Biochemist: The target is a PRD domain-containing protein from Lachnospiraceae: MSTENPGQTVVECGKAAGYIKMVGKKMYRVSKVLNNNGIIAINMEENQEYVLLGKGVGFGKKVSQRFEASADCTIYRLAQETERGSAKELAKSVAPEFLEIADEILREAEKTFGDTIDRRILFPLADHISFAVGRIRNHEQISNPLTDDIKVLFYSEFKVAEVLKKILKERMDIEIDEHEVGYVALHIHSALGDEKVSVAM

The starting minibinder is: MSPQEKLFAAVAKRAKKYLKYLEKLFKKTKSKRIKKKLKKAIKDLKKLIKQIKNISKPSKILKRHAKVMILLMDVVLTMIRERLQ

Predicted structure:
Amino acid sequence: MSTENPGQTVVECGKAAGYIKMVGKKMYRVSKVLNNNGIIAINMEENQEYVLLGKGVGFGKKVSQRFEASADCTIYRLAQETERGSAKELAKSVAPEFLEIADEILREAEKTFGDTIDRRILFPLADHISFAVGRIRNHEQISNPLTDDIKVLFYSEFKVAEVLKKILKERMDIEIDEHEVGYVALHIHSALGDEKVSVAM
Amino acid sequence: MSPQEKLFAAVAKRAKKYLKYLEKLFKKTKSKRIKKKLKKAIKDLKKLIKQIKNISKPSKILKRHAKVMILLMDVVLTMIRERLQ
């Protein structure tokens, strides 16, 4: 059965698309499509930029398109500073797949540590992972003198960071060692509040 | 010595090694960006060593140790980025 012309899209242009006000709903306007799973969008009530990450969030989206954000996507504010600089500049400097990977790491961290994770870490974490992949591809692995301390003092963060090993092997054919896992664990730890310290004794 | 006291003694010993190394790097490095980060790391390393010596609350020592490790990571990774970029 041919659907109603599978190569044809019915597009509502003009008045209806540009004139939506929804009480109690979050409406966004696409600013940039990063890939199928990531976009930069403006929250229409706040007039502020966000990165939206989630499976399929960018699929079929076009610049200026208005849409309601799915509950399944994660939303990250761009107008903020991080330990590595502006979130917006970091998001622009990394390939979108590293934002996706960082988002997955943060979702895993939230399973272990709950809602205490400071989501601003997405950006420096994505930047770090991008840098690590670049180093490994250029055969410029680095050591981590803190690895033993991390495994003792931040064991839970280290276990979360080990998820990156699987992700990089499966998606990029990149193998990382425990030294690189240790740096990621420290990033995760930096996103926790001051009151949470785990010590293996 | 208790297991916790042994842990903090080991942390202090390693912190003193890092401190010596970072102070030498501070004299040698010409990068203003690296010098600024080294100053932060050196300051916090000294504070960590002092907190352990003074037998501060374990939670306070652990928080300082975590901050020091973040600062050391920032120094190391920034130095590598400047070398490679």

Structural biologist: All structures and binding outcomes here are predictions from computer-built interfaces, not measurements.

Biochemist: Is it true that K63R/I70L/L72I/M73F would leave binding unaffected?

Structural biologist: No, predicted binding drops sharply, and the variant has no reliable placement. In the parent sequence's third helix, Lys63 hydrogen-bonds to the backbone of target Asp194, Ile70 rests on target Leu186 and Ser190, and Leu72 on Leu146. Binder Met73 fits against target Tyr183, Leu186 and His187, where a rigid ring may suit less well, though no substitution can be singled out.

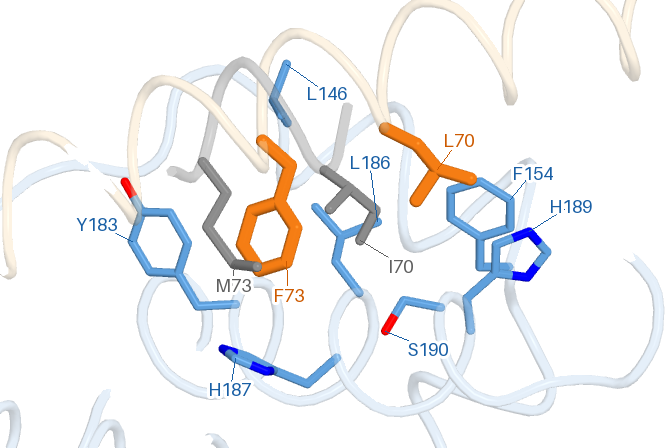
M73F and I70L near target Tyr183, Leu186, His187 and Ser190, with old side chains gray, new ones orange and target residues blue. Only one of the repeated predictions is pictured each time, with dashes for its possible hydrogen bonds; the text goes by what most predictions agree on, which may be fewer bonds.

Biochemist: Were the binder to carry R14L/Y18F/K63E/Q85M, how would it fare?

Structural biologist: Likely far worse, with no dependable pose. In the binder's first helix, Arg14 forms a salt bridge with target Asp149, and Tyr18 hydrogen-bonds to the backbone of target Pro145. Leucine and phenylalanine side chains can do neither. Binder Glu63 could also repel target Asp194, while the terminal Gln85 has no steady contact to lose.

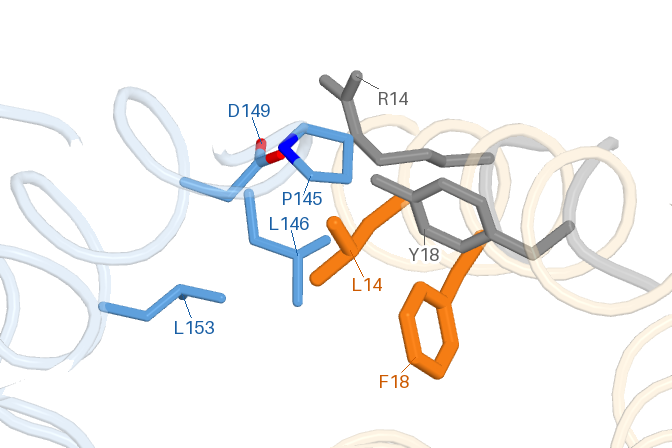
R14L and Y18F near target Pro145, Leu146 and Asp149.

Biochemist: Does L7H/R14D/Y18E/Q85H favour or disfavour binding?

Structural biologist: It strongly disfavours predicted binding, leaving the placement uncertain. Binder Leu7 only grazes target Val152 and Leu153. The likelier trouble is acids at binder positions 14 and 18, which would replace attraction with repulsion near target Asp149.

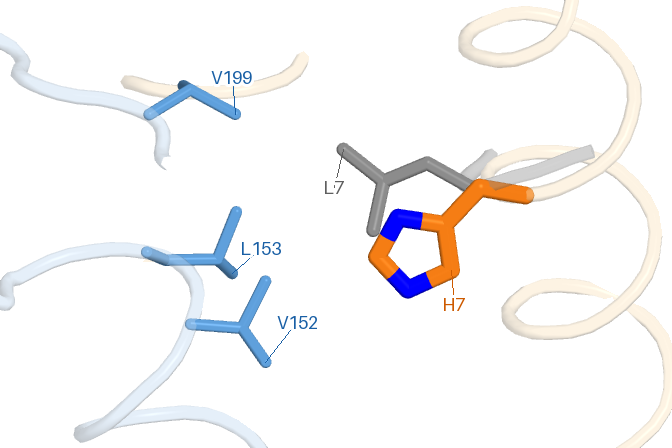
L7H, overlaid on the parent's pose, near target Val152, Leu153 and Val199.

Biochemist: Should I expect Q4T/R14M/K63H/L77P to boost binding?

Structural biologist: No, expect a steep decline, with no credible complex modelled. Binder Gln4 hardly reaches target Met201, but Met14 cannot keep the salt bridge, and His63 is shorter than the lysine reaching target Asp194. Binder Leu77 lies against target His128 and Tyr183, and proline there probably distorts the main binding helix.

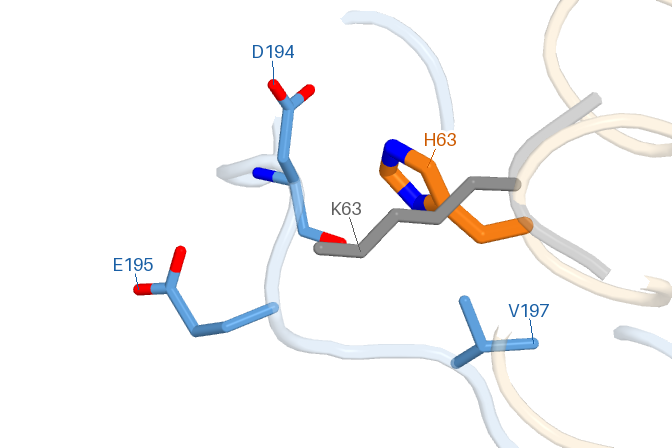
K63H, overlaid on the parent's pose, near target Asp194, Glu195 and Val197.

Biochemist: I'm worried L62F/L77I/R81E/Q85Y might wreck binding. Should I be?

Structural biologist: Yes, binding is predicted to worsen greatly, and the pose is unresolved. Binder Arg81 leans on target Phe131 and pairs with Asp127, despite sitting close to the target's Arg84. Glutamate might suit that arginine but would repel the aspartate. The substitutions also reshape binder Leu77 and Leu62, the latter touching target Val197 and Val199.

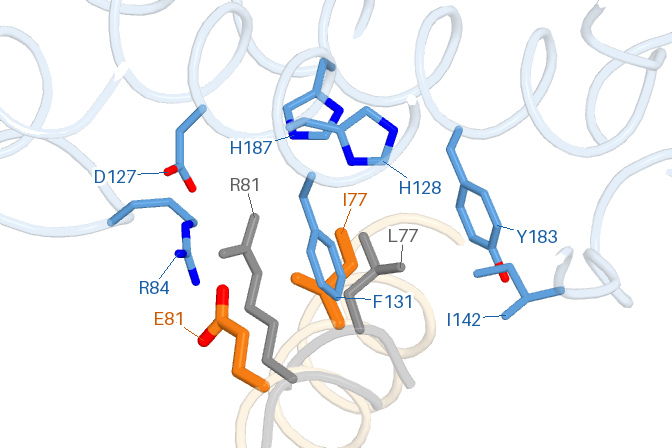
R81E and L77I, overlaid on the parent's pose, near target Arg84, Asp127, His128 and Phe131.

Biochemist: Does L7Y/L62I/A66G/M73I outperform the parent sequence?

Structural biologist: No, it badly underperforms in the prediction and finds no convincing pose. Binder Ala66 nestles against target Phe154 and His189, and glycine removes that methyl group while tending to loosen helices. At binder position 73, branched isoleucine may lack methionine's reach toward target Tyr183 and His187.

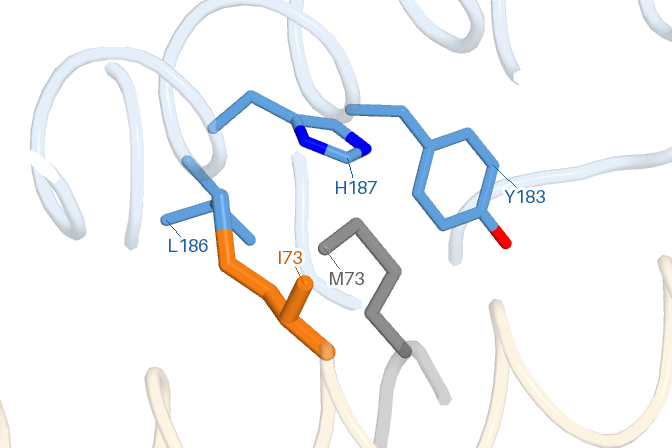
M73I near target Tyr183, Leu186 and His187.

Biochemist: Would L7V/V76P/R81L/Q85R leave binding unchanged?

Structural biologist: No, computed binding falls a long way, with no trustworthy placement. Binder Val76 only brushes target Tyr183, but proline could kink the helix between the contacting Met73 and Leu77. Binder Leu81 also cannot pair with target Asp127.

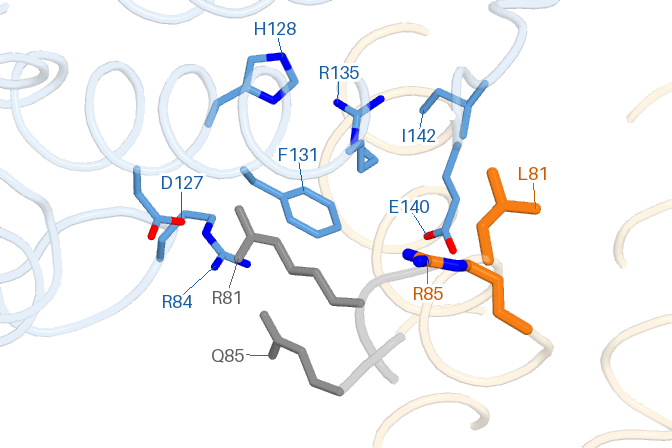
R81L and Q85R, overlaid on the parent's pose, near target Asp127, Phe131 and Arg135.

Biochemist: How would L7V/I70R/L72F/R81N fare against the parent sequence?

Structural biologist: Likely much worse, and the model cannot place it with confidence. Binder Arg70 brings a charge to where isoleucine meets target Leu186, and Phe72 adds bulk beside target Leu146. Binder Asn81, short and neutral, cannot form the salt bridge to target Asp127.

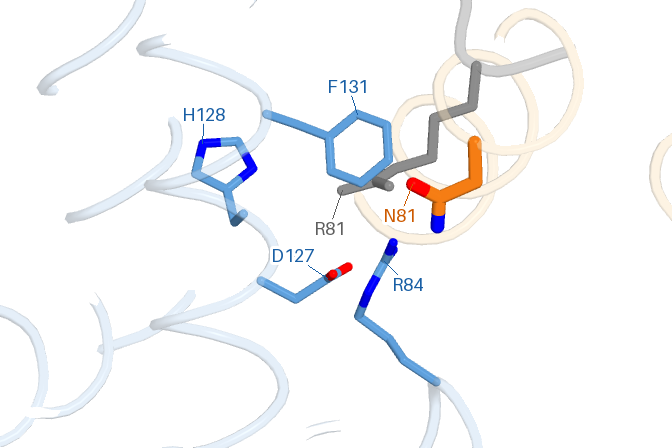
R81N near target Arg84, Asp127, His128 and Phe131.

Biochemist: Does L62H/M69L/R81I/Q85E work for or against binding?

Structural biologist: Heavily against, by prediction, with no settled pose. Binder Met69 sits amid target Leu146, Asp149, Ile150, Phe154 and Leu186, a largely greasy pocket that may need a flexible, unbranched chain. But the binder also loses Arg81's charge and gains polarity at position 62, so the cause is unclear.

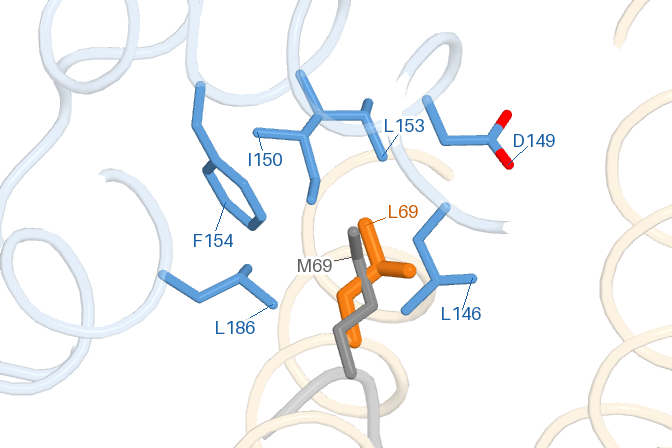
M69L near target Leu146, Ile150, Phe154 and Leu186.

Biochemist: Should I expect a boost from R14M/L77G/R81K/L84M?

Structural biologist: No, expect a large decline, with the modelled placement in doubt. Binder Lys81 stays positive, and Met84 resembles the leucine lying on target Phe131, Arg135 and Glu140. I suspect instead the binder's loss of the Arg14 salt bridge and the Leu77 side chain.

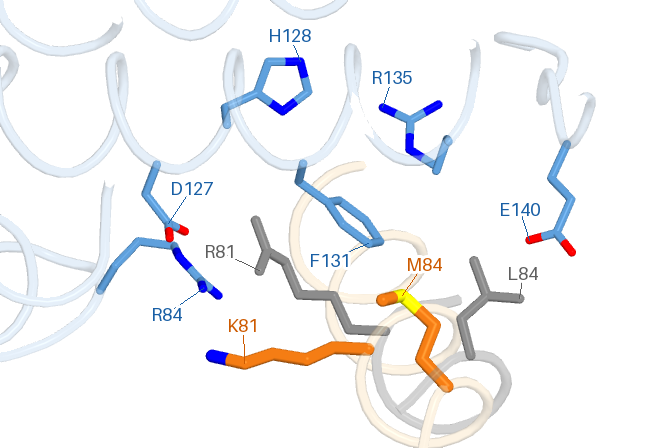
R81K and L84M, overlaid on the parent's pose, near target Asp127, Phe131, Arg135 and Glu140.

Biochemist: Should I worry about E5Y/K63R/V76I/L84R?

Structural biologist: No, it should enhance binding greatly, so this becomes the parent sequence. Binder Arg84 keeps leucine's packing on target Phe131 and Arg135 and adds a salt bridge to Glu140. Binder Ile76 reaches target Pro145, whereas valine merely skimmed Tyr183. These gains plausibly share the credit.

Binder Tyr5 makes no steady contact, and Arg63 gives up the hydrogen bond to target Asp194. Binder Leu62 also leaves target Val199, and Met69 leaves Leu186, so those contacts appear dispensable.

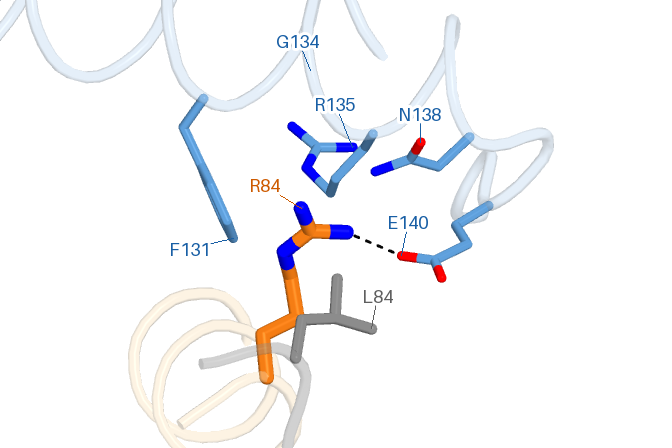
L84R near target Phe131, Arg135 and Glu140.

Biochemist: Does L7W/R63G/I70M/R84Y outperform this parent sequence?

Structural biologist: No, they are predicted to perform alike, so the parent stays. Binder Trp7 gains contact with target Val152 and Met201, Met70 adds target His189 to isoleucine's partners, and Gly63 loses a faint touch on target Asp194. Binder Tyr84 still lies on target Phe131 and Arg135, trading the Glu140 salt bridge for a hydrogen bond. Gains and losses may cancel.

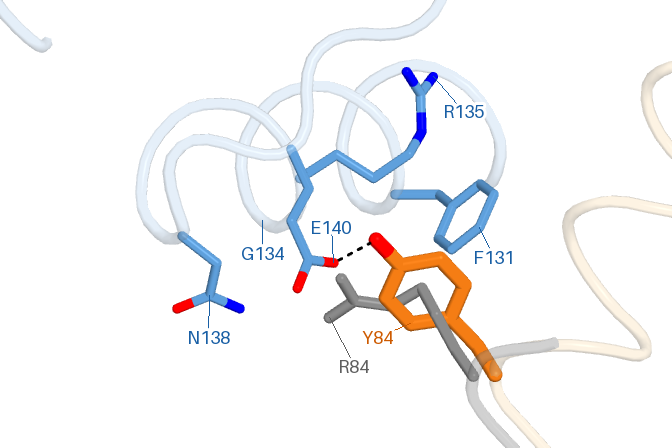
R84Y near target Phe131, Arg135 and Glu140.

Biochemist: Is it true that R63E/A66I/L77Y/R81N would make no difference?

Structural biologist: No, predicted binding drops severely, and no reliable pose emerges. Binder Ile66 may crowd target Phe154, as may Tyr77 against target His128 and Tyr183. Binder Glu63 puts an acid near target Asp194, and Asn81 forfeits the pairing with target Asp127.

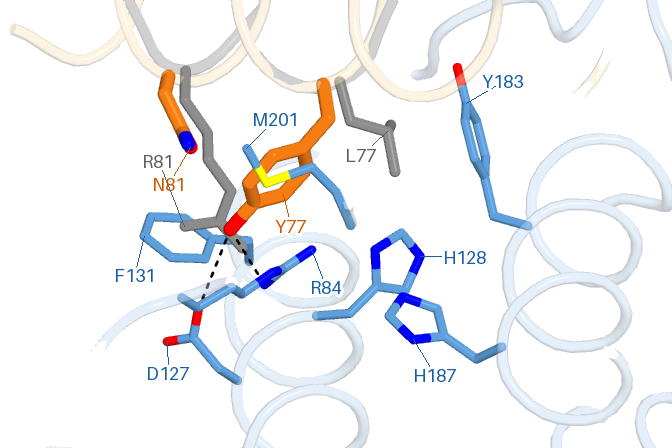
L77Y and R81N near target Asp127, His128, Phe131 and Tyr183.

Biochemist: Were the binder to carry A15M/E23Q/K60D/M79D, how would it compare?

Structural biologist: Likely better, and it becomes the parent sequence. None of these positions steadily touches the target before or after, so direct contacts don't explain the gain. Elsewhere, binder Tyr18 moves its hydrogen bond from the backbone of target Pro145 to Asp149, and binder Tyr21 settles on Pro145. The first helix may be seated differently.

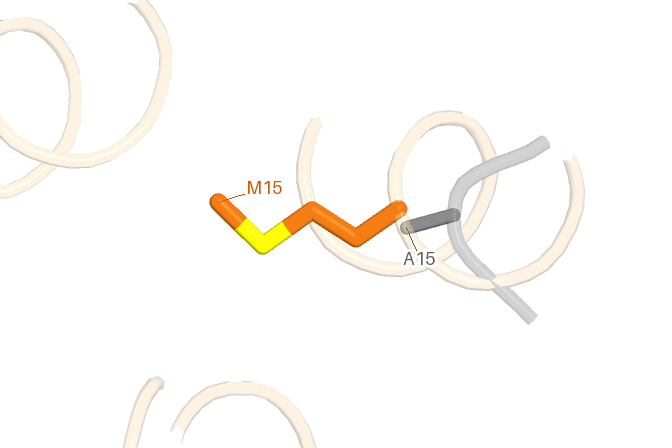
A15M, with no target residue close enough to draw.

Biochemist: Comment on whether L62Y/H65Y/L72Y/I80M favours or disfavours binding.

Structural biologist: It strongly disfavours predicted binding, so the parent stays. Binder Tyr62 newly touches target Leu153 and Phe154. Binder Tyr65 keeps histidine's contact with Leu153 and hydrogen-bonds to target Asp149, while Met80 adds target Arg135 to Phe131 and Ile142.

However, binder Tyr72 lies on target Pro145, whereas leucine lay on Leu146. Binder Tyr18 and Tyr21 lose their holds on Asp149 and Pro145, and Met73 leaves target Leu186. The new rings may displace better interactions.

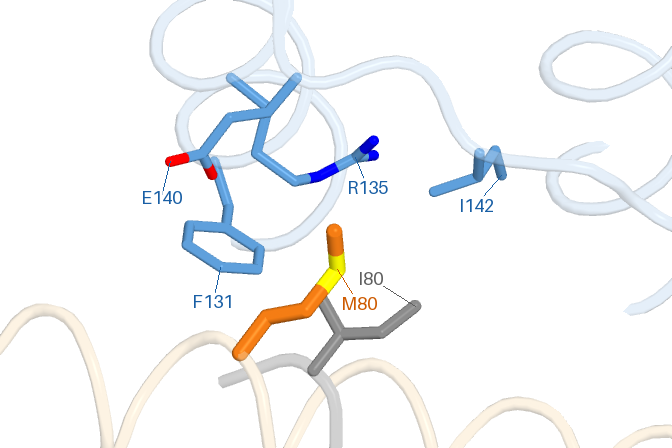
I80M near target Phe131, Arg135, Glu140 and Ile142.

Biochemist: Which design is best overall?

Structural biologist: The one carrying E5Y/K63R/V76I/L84R and A15M/E23Q/K60D/M79D, predicted to bind far better than the start, with a confidently modelled interface: MSPQYKLFAAVAKRMKKYLKYLQKLFKKTKSKRIKKKLKKAIKDLKKLIKQIKNISKPSDILRRHAKVMILLMDVILTDIRERRQ

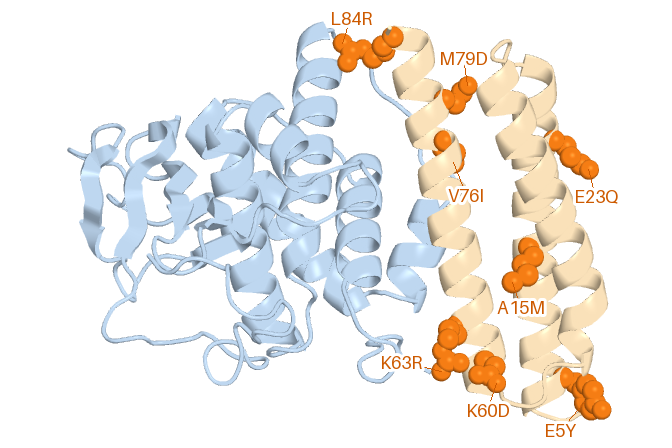
The final complex, with the target pale blue, the binder pale orange and side chains that differ from the start as orange spheres.

Biochemist: What does this target want from a binder?

Structural biologist: The predictions favour an unbroken helix with a hydrophobic face: small Ala66 against target Phe154, flexible Met69 and Met73 against target Ile150 and Tyr183 respectively, and aliphatic chains at binder positions 72, 76, 77 and 80. Isoleucine or methionine appears acceptable at position 70.

Around that face, they favour partners for the target's acids: binder Arg14 and Tyr18 for Asp149, Arg81 for Asp127, and arginine or perhaps tyrosine at position 84 for Glu140. Binder Tyr21 covers target Pro145.

They argue against proline in the binding helix, glycine or extra bulk at positions 66 and 77, losing Arg14 or Arg81, and tyrosines at 62, 65 and 72 together. Since substitutions always come in groups, each single-position preference remains an inference.